# Mutating a minibinder against an Hpt domain-containing protein

The target is an Hpt domain-containing protein from Alphaproteobacteria.

Target sequence: METKAKLRITIDKDLEDIVPGYLENREKDVILLPQAIRENNFDSLKMIGHRMKGSGAGYGFQQISDIGNSIEQAAAIQDLATIRDCLDQLIDYLGKIEVVYE

Starting binder sequence: HGPEEEKEEVRRIARARAEVIAERAKEELRERGRGALPEIVAEVLRELAQLKRWMKARIGDPTDAFNDIAEDVLDEVREEAR

Predicted complex (target, then binder):
Amino acid sequence: METKAKLRITIDKDLEDIVPGYLENREKDVILLPQAIRENNFDSLKMIGHRMKGSGAGYGFQQISDIGNSIEQAAAIQDLATIRDCLDQLIDYLGKIEVVYE
Amino acid sequence: HGPEEEKEEVRRIARARAEVIAERAKEELRERGRGALPEIVAEVLRELAQLKRWMKARIGDPTDAFNDIAEDVLDEVREEAR
């Protein structure tokens, strides 16, 4: 068994058809966030953060909601350093989750 | 009408059905309060999964259109809970 830091997320099997699309949208956020940071586009950063905050927990991805809240809060005070840190957390989280349906 | 126009009609119907899902969820949230949000979202997600299956049966792989619809619904419901 590999000891790489995988995080197993158990999700209701009824949702198996929609979880991959949800995660695909979060990968798009990974692409959009650096662009918004470079442009100092705090309105976009707030919007992306709000969307992540609102949706993650319902699917079972609590950390996505937590990261989204941090992005939204940091964008409100124009704290780019915190937003960059949040982006790193998002990339790491998406790279280590392993979804299991039950 | 052509095949592409039929697909656009399915997308329009799907958006209309998704709005009904969102409005029912928001009304239920107003009645039951913020504490019920986890249960309400869980039901919304099950209804969205059914909507995706309905679209798939009619236009093949609906993933891009469905993802946009699902994000809008969840945004509306979470905004109501603020």

Every structure and outcome described here is computed, and none comes from measurement.

## Step 1: L45I/L74M

For the binder's L45I/L74M variant, we'd expect weaker binding than for the starting design, our first running best. L45, on binder helix 2, packs against target L15, I18, G58 and Y59, while L74, on helix 3, rests on target S55 and Y59. Both replacements are hydrophobic, yet the variant cannot be placed reliably on the target, suggesting that shape matters at one or both positions.

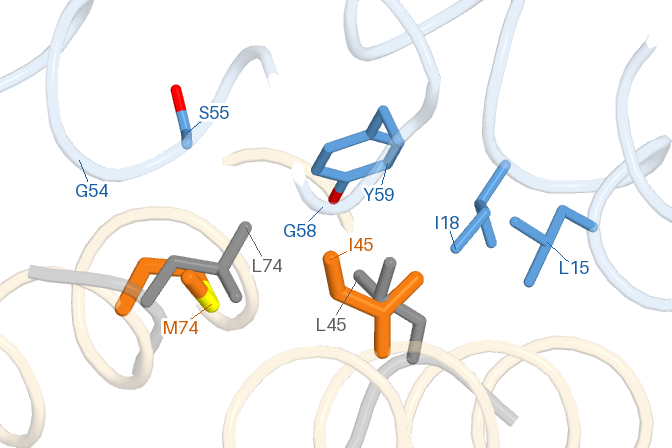
L45I/L74M near target L15, I18, S55, G58 and Y59, with old side chains in gray, new ones in orange and target residues in blue. In every panel, a dashed line is a polar contact in that particular model; the description keeps to bonds found in a majority of the models.

## Step 2: R53I/E71L

R53I/E71L, when placed in the running best, shifts predicted binding very unfavorably. R53 on helix 2 forms a salt bridge with target D17, and E71 on helix 3 pairs with target R26 and R51. Isoleucine and leucine offer these charged groups no polar partner, which may be why no convincing complex emerges.

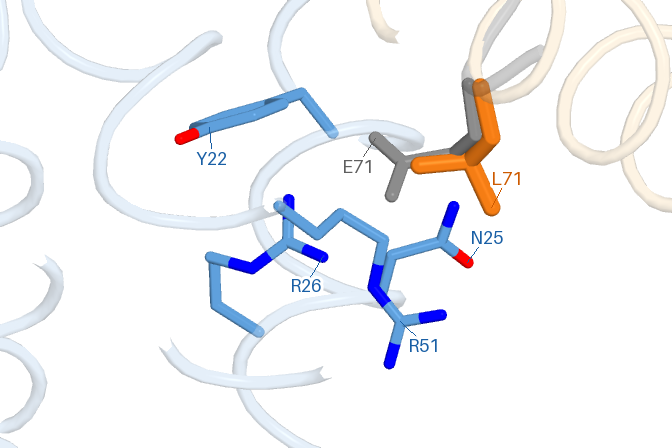
E71L, laid onto the earlier design's pose, near target Y22, N25, R26 and R51.

## Step 3: L48D/R53K

With the running best as the baseline, L48D/R53K sharply lowers predicted affinity. L48 on helix 2 only grazes target I18, and lysine retains the charge that R53 presents to target D17. The variant's position is uncertain, and the old contacts explain little, although aspartate may be unwelcome beside a hydrophobic residue.

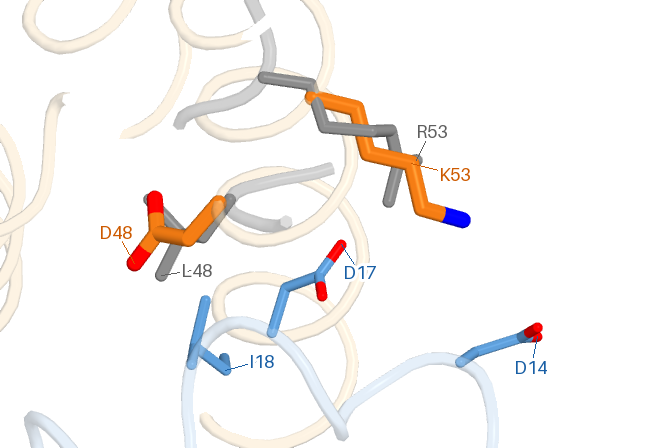
L48D/R53K near target D14, D17 and I18.

## Step 4: R46Y/E71Q

We'd expect the R46Y/E71Q variant to bind far more weakly than the running best. R46 on helix 2 lies against target D14, so tyrosine removes a positive charge beside an acid. Glutamine keeps roughly the shape of E71 but cannot form its salt bridges with target R26 and R51. Either change could account for the lack of a dependable binding mode.

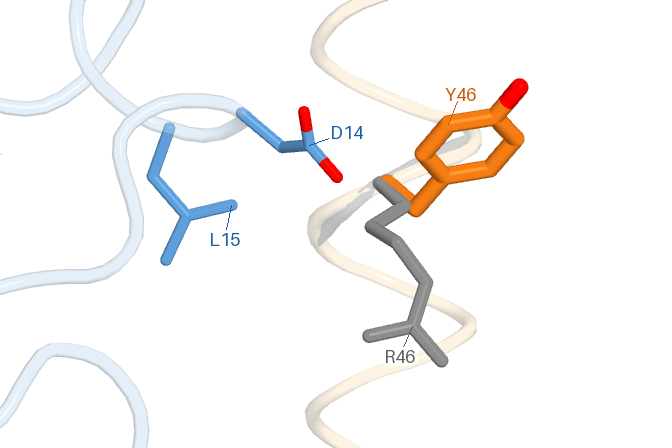
R46Y, laid onto the earlier design's pose, near target D14 and L15.

## Step 5: L45M/E71L

Placed in the running best, L45M/E71L turns predicted binding strongly for the worse, and the modelled arrangement is unreliable. Methionine puts a longer, more flexible chain where L45 fits against target L15, I18, G58 and Y59. Because E71L also removes the pairing with the target's arginines, we cannot judge methionine alone.

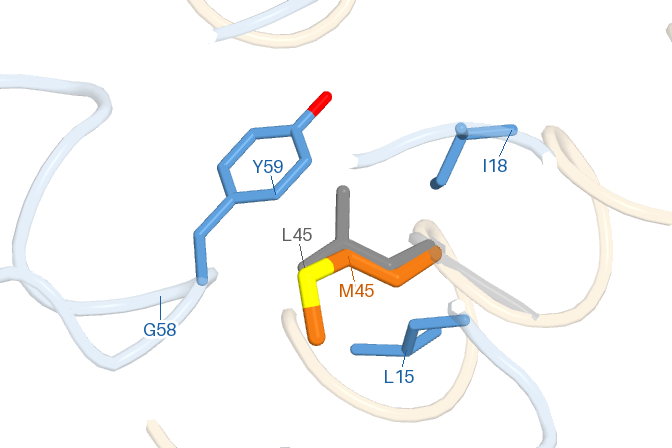
L45M, laid onto the earlier design's pose, near target L15, I18, G58 and Y59.

## Step 6: R46K/L48F

Relative to the running best, R46K/L48F lowers computed affinity. K46 keeps the packing on target D14 and adds a salt bridge to target D12, on a strand. F48, despite its bulk, only brushes target I18, as leucine does. These contacts do not explain the decline, a reminder that a new salt bridge need not improve a design.

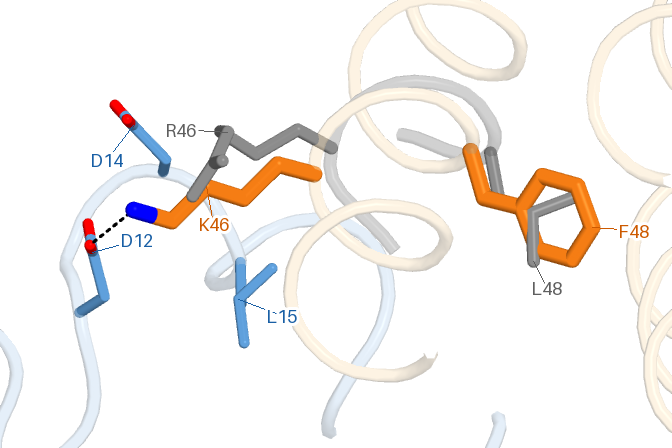
R46K/L48F near target D12, D14 and L15.

## Step 7: E71G/L74M

For E71G/L74M, we'd expect binding far weaker than the running best's. Glycine removes the side chain that reaches target R26 and R51, and it also tends to destabilize helices. One turn along, methionine replaces the leucine resting on target S55 and Y59. The variant finds no well-defined position, plausibly because neighboring supports on helix 3 change together.

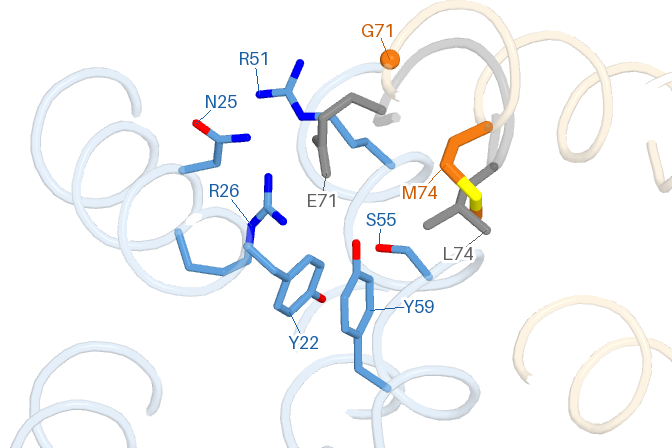
E71G/L74M near target Y22, R26, R51, S55 and Y59.

## Step 8: V20A/R78Y

V20A/R78Y shifts predicted binding favorably and becomes the running best. Position 20, on helix 1, makes no lasting target contact with either side chain. On helix 3, R78 packs on target G54 and hydrogen-bonds to its backbone; Y78 keeps the packing and bonds instead to the backbone of target G58. Glycines leave the helix backbone exposed, which may suit a flat ring with a polar tip, though an indirect contribution from V20A remains possible.

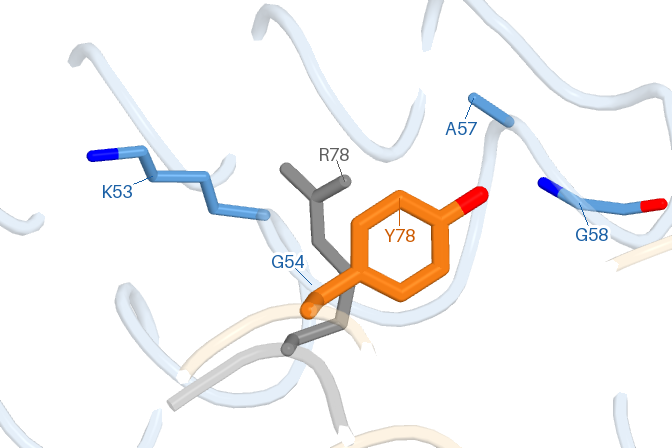
R78Y near target K53, G54, A57 and G58.

## Step 9: R53F/E71V

Against the new running best, R53F/E71V greatly lowers predicted affinity. In that design, R53 pairs with target D17 and E71 with target R26. Neither phenylalanine nor valine can form such salt bridges, and valine is also a poor helix former. As in step 2, making both positions nonpolar leaves the complex poorly determined.

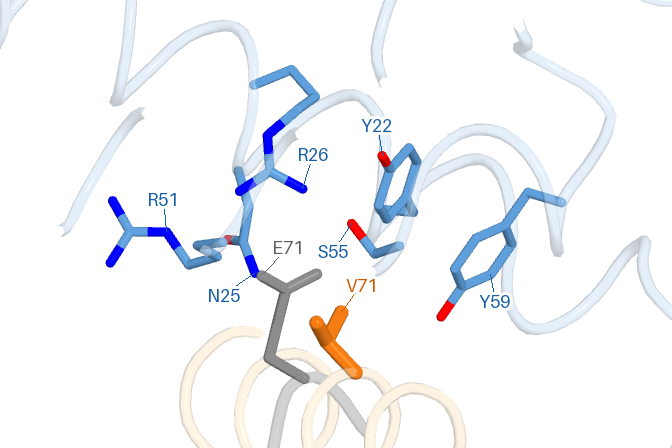
E71V near target Y22, N25, R26 and R51.

## Step 10: F66E/L74W

The F66E/L74W variant is expected to bind much more weakly than the running best. F66 on helix 3 packs on target I18, whereas E66 makes no steady contact. W74 still meets target S55 but loses target Y59. Elsewhere, binder R53 gains packing on target D17 and binder D64 a salt bridge to target K28, but these apparently cannot offset the lost hydrophobic packing.

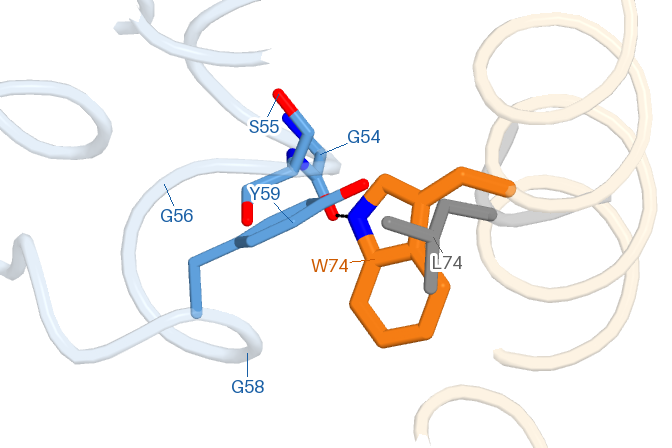
L74W near target G54, S55, G58 and Y59.

## Step 11: K52R/E71L

K52R/E71L, introduced into the running best, shifts modelled binding very unfavorably. On helix 2, R52 preserves lysine's hydrogen bond to the target D17 backbone and its packing on target I18, and adds packing on D17. L71 loses the salt bridge to target R26 and scarcely reaches target R51. Binder V41, D72 and L74 also lose contacts with target G58, R51 and Y59, respectively. E71L is the likelier cause, since position 52 keeps its interactions.

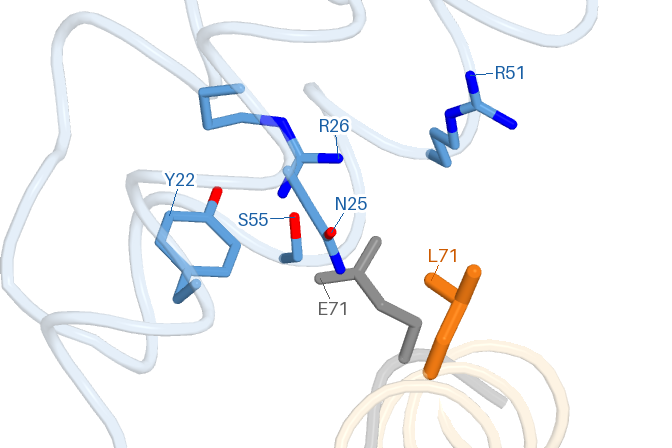
E71L near target Y22, N25, R26, R51 and S55.

## Step 12: K52F/E76S

With the running best as the baseline, K52F/E76S raises predicted affinity, and both mutations are carried forward. F52 gives up the backbone hydrogen bond but packs on target D17 and I18, and binder R53 gains a hydrogen bond to the target D14 backbone. Position 76, on helix 3, has no steady contact before or after. A ring covering I18 is a plausible, though unisolated, source of the gain. The same V41, D72 and L74 contacts disappear as in step 11, so they seem dispensable.

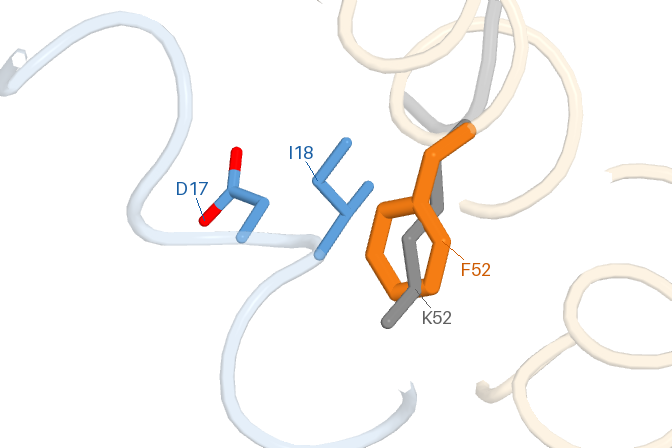
K52F near target D17 and I18.

## Step 13: F52Y/E79D

For F52Y/E79D, we'd expect binding on par with the running best's, and neither mutation is kept. Y52 packs on target D17 and I18 just as phenylalanine does, so the hydroxyl appears to add little. On helix 3, both E79 and the shorter D79 make only glancing contact with target H50.

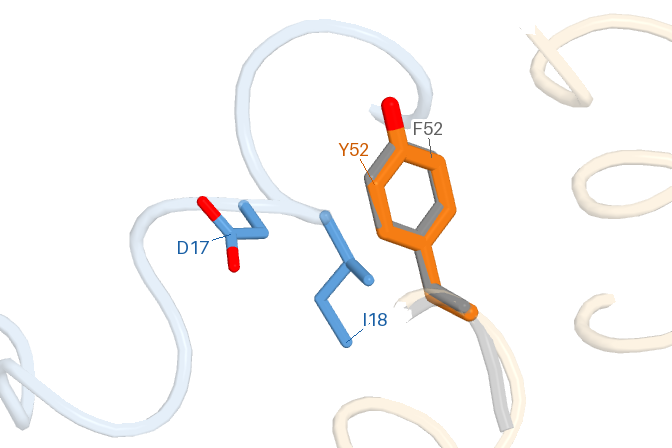
F52Y near target D17 and I18.

## Step 14: A49Y/D75A

Placing A49Y/D75A in the running best sets predicted binding far back. A49 on helix 2 packs on target I18; Y49 instead lies on target D14 and D17 and hydrogen-bonds to D17. Binder R53 loses its bonds to those same residues, suggesting that the ring displaces it. On helix 3, A75 gives up aspartate's packing on target R51 and only skims target H50 and G54. New packing of binder E71 and L74 on target Y22 and Y59 does not compensate.

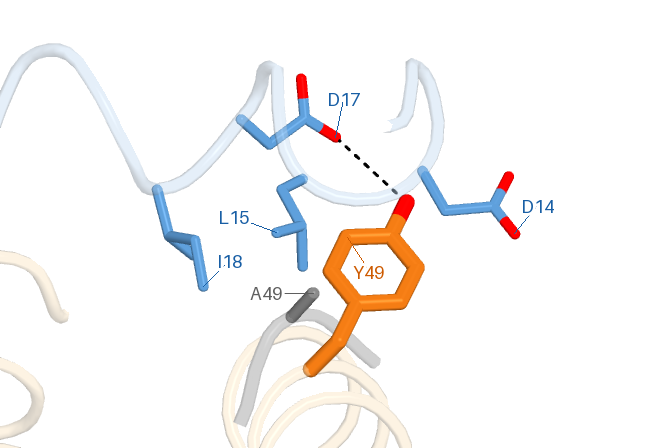
A49Y near target D14, L15, D17 and I18.

## Step 15: A70M/E71Y

Compared with the running best, A70M/E71Y greatly raises predicted affinity and takes its place. A70 on helix 3 has no steady contact, but M70 reaches target Y22 and Y59. Y71 trades the salt bridges to target R26 and R51 for hydrogen bonds to target N25 and R26, while packing on target R51 and S55. Binder A49 gains packing on target L15, and binder T63 replaces N67 in packing on target G21.

Position 71 thus needs no negative charge in this setting. Tyrosine plausibly combines reach, packing surface and a polar tip as leucine, valine, glutamine and glycine cannot, although methionine may supply much of the gain.

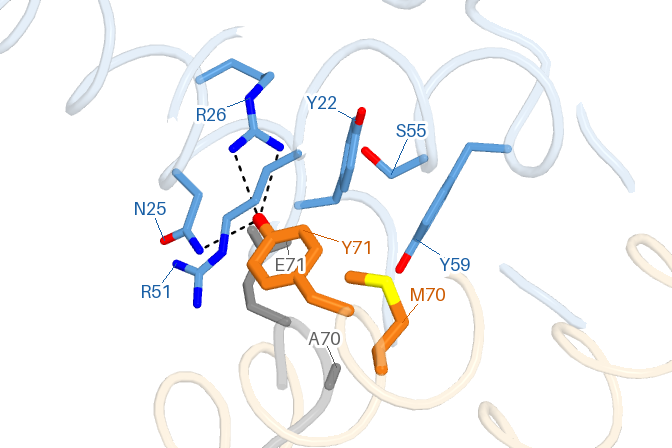
A70M/E71Y near target Y22, N25, R26, R51, S55 and Y59.

## Step 16: D64E/Y71F

We'd expect D64E/Y71F to bind far more weakly than the running best. F71 still packs on target R51 but loses target S55 and, lacking a hydroxyl, the hydrogen bonds to target N25 and R26. On the same helix, E64 fails to keep aspartate's salt bridge with target K28, and binder N67 loses its hydrogen bond to the target G21 backbone. Precise placement of polar groups seems important, though the two mutations cannot be separated.

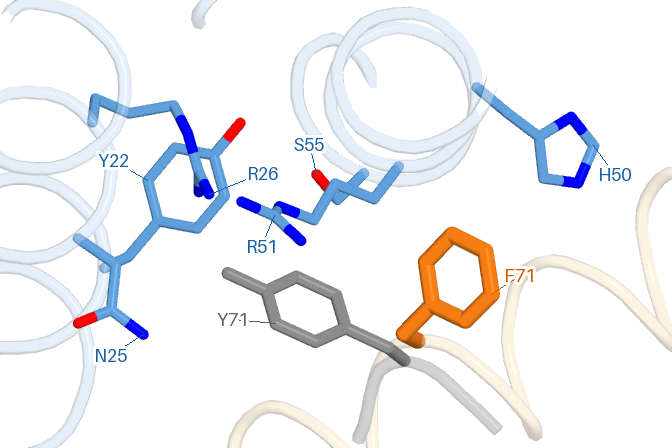
Y71F near target N25, R26, R51 and S55.

## Step 17: F52L/L74V

F52L/L74V, when placed in the running best, shifts predicted binding steeply downward. Leucine offers less surface than the ring covering target D17 and I18, and valine is shorter than the leucine resting on target S55. No trustworthy complex results, perhaps because packing thins on both contacting helices at once.

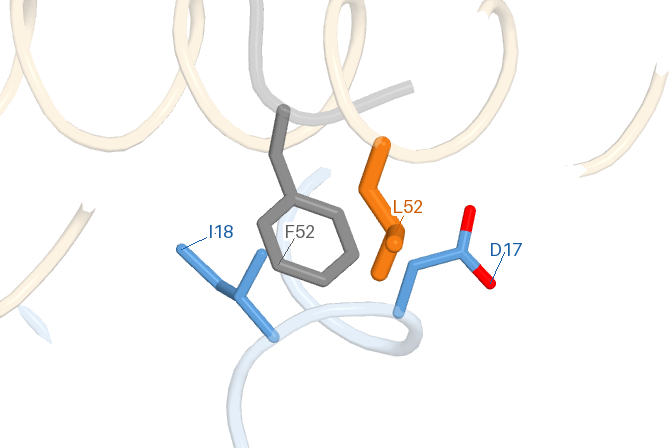
F52L near target D17 and I18.

## Step 18: F52Y/R53K

F52Y/R53K keeps predicted affinity at about the level of the running best, which stays unchanged. Y52 again packs on target D17 and I18. K53 loses arginine's hydrogen bond to the target D14 backbone but retains the packing and salt bridge with D17. Positive charge appears sufficient here, which points toward L48D as the problem in step 3, albeit in a different background.

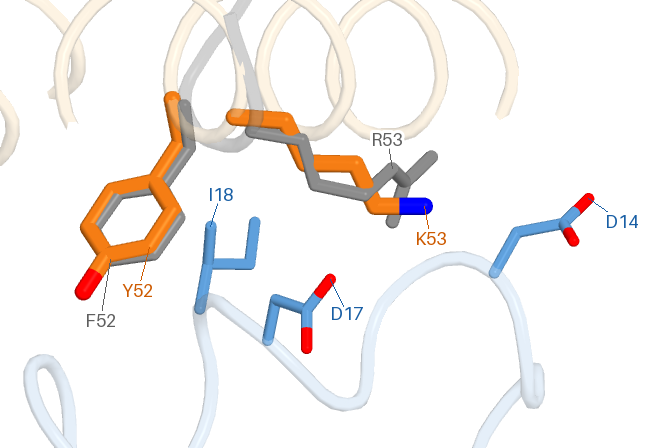
F52Y/R53K near target D14, D17 and I18.

## The resulting design

The overall best comes from step 15 and carries V20A/K52F/A70M/E71Y/E76S/R78Y. It is predicted to bind far better than the starting design, with a confidently modelled interface.

Final binder sequence: HGPEEEKEEVRRIARARAEAIAERAKEELRERGRGALPEIVAEVLRELAQLFRWMKARIGDPTDAFNDIMYDVLDSVYEEAR

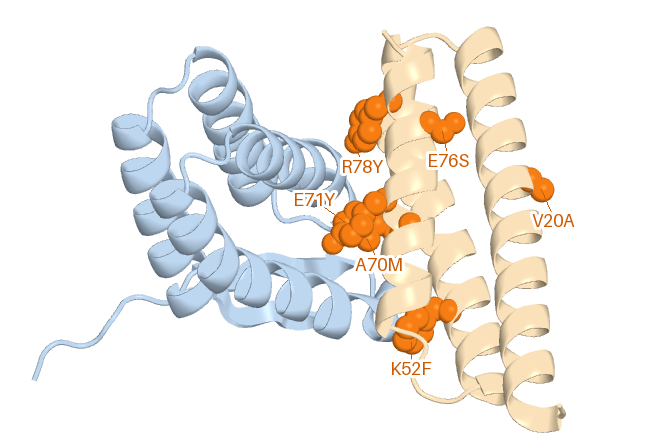
The whole final complex, with the target in pale blue, the binder in pale orange and side chains that differ from the start as orange spheres.

## What the target wants from a binder

Along binder helix 2, the predictions favor close hydrophobic packing bordered by positive charge. L45 fits against target L15, G58 and Y59, a small A49 meets target L15 and I18, and phenylalanine or tyrosine at 52 covers target D17 and I18. R46 pairs with target D12, and arginine or lysine at 53 with target D17.

Along helix 3, they favor F66 on target I18, M70 on target Y22 and Y59, L74 on target S55 and Y78 on target G54. Tyrosine at 71 both packs and hydrogen-bonds to target N25 and R26. Further polar support comes from binder D64, N67 and D75, which engage target K28, the G21 backbone and H50, respectively.

The predictions disfavor purely nonpolar residues at 53 and 71, glutamine or glycine at 71, acids at 48 and 66, a bulky ring at 49, leucine at 52, and replacement of the leucines at 45 and 74. Since every mutation is tested with a partner, these preferences are inferences from pairs rather than established effects of single residues.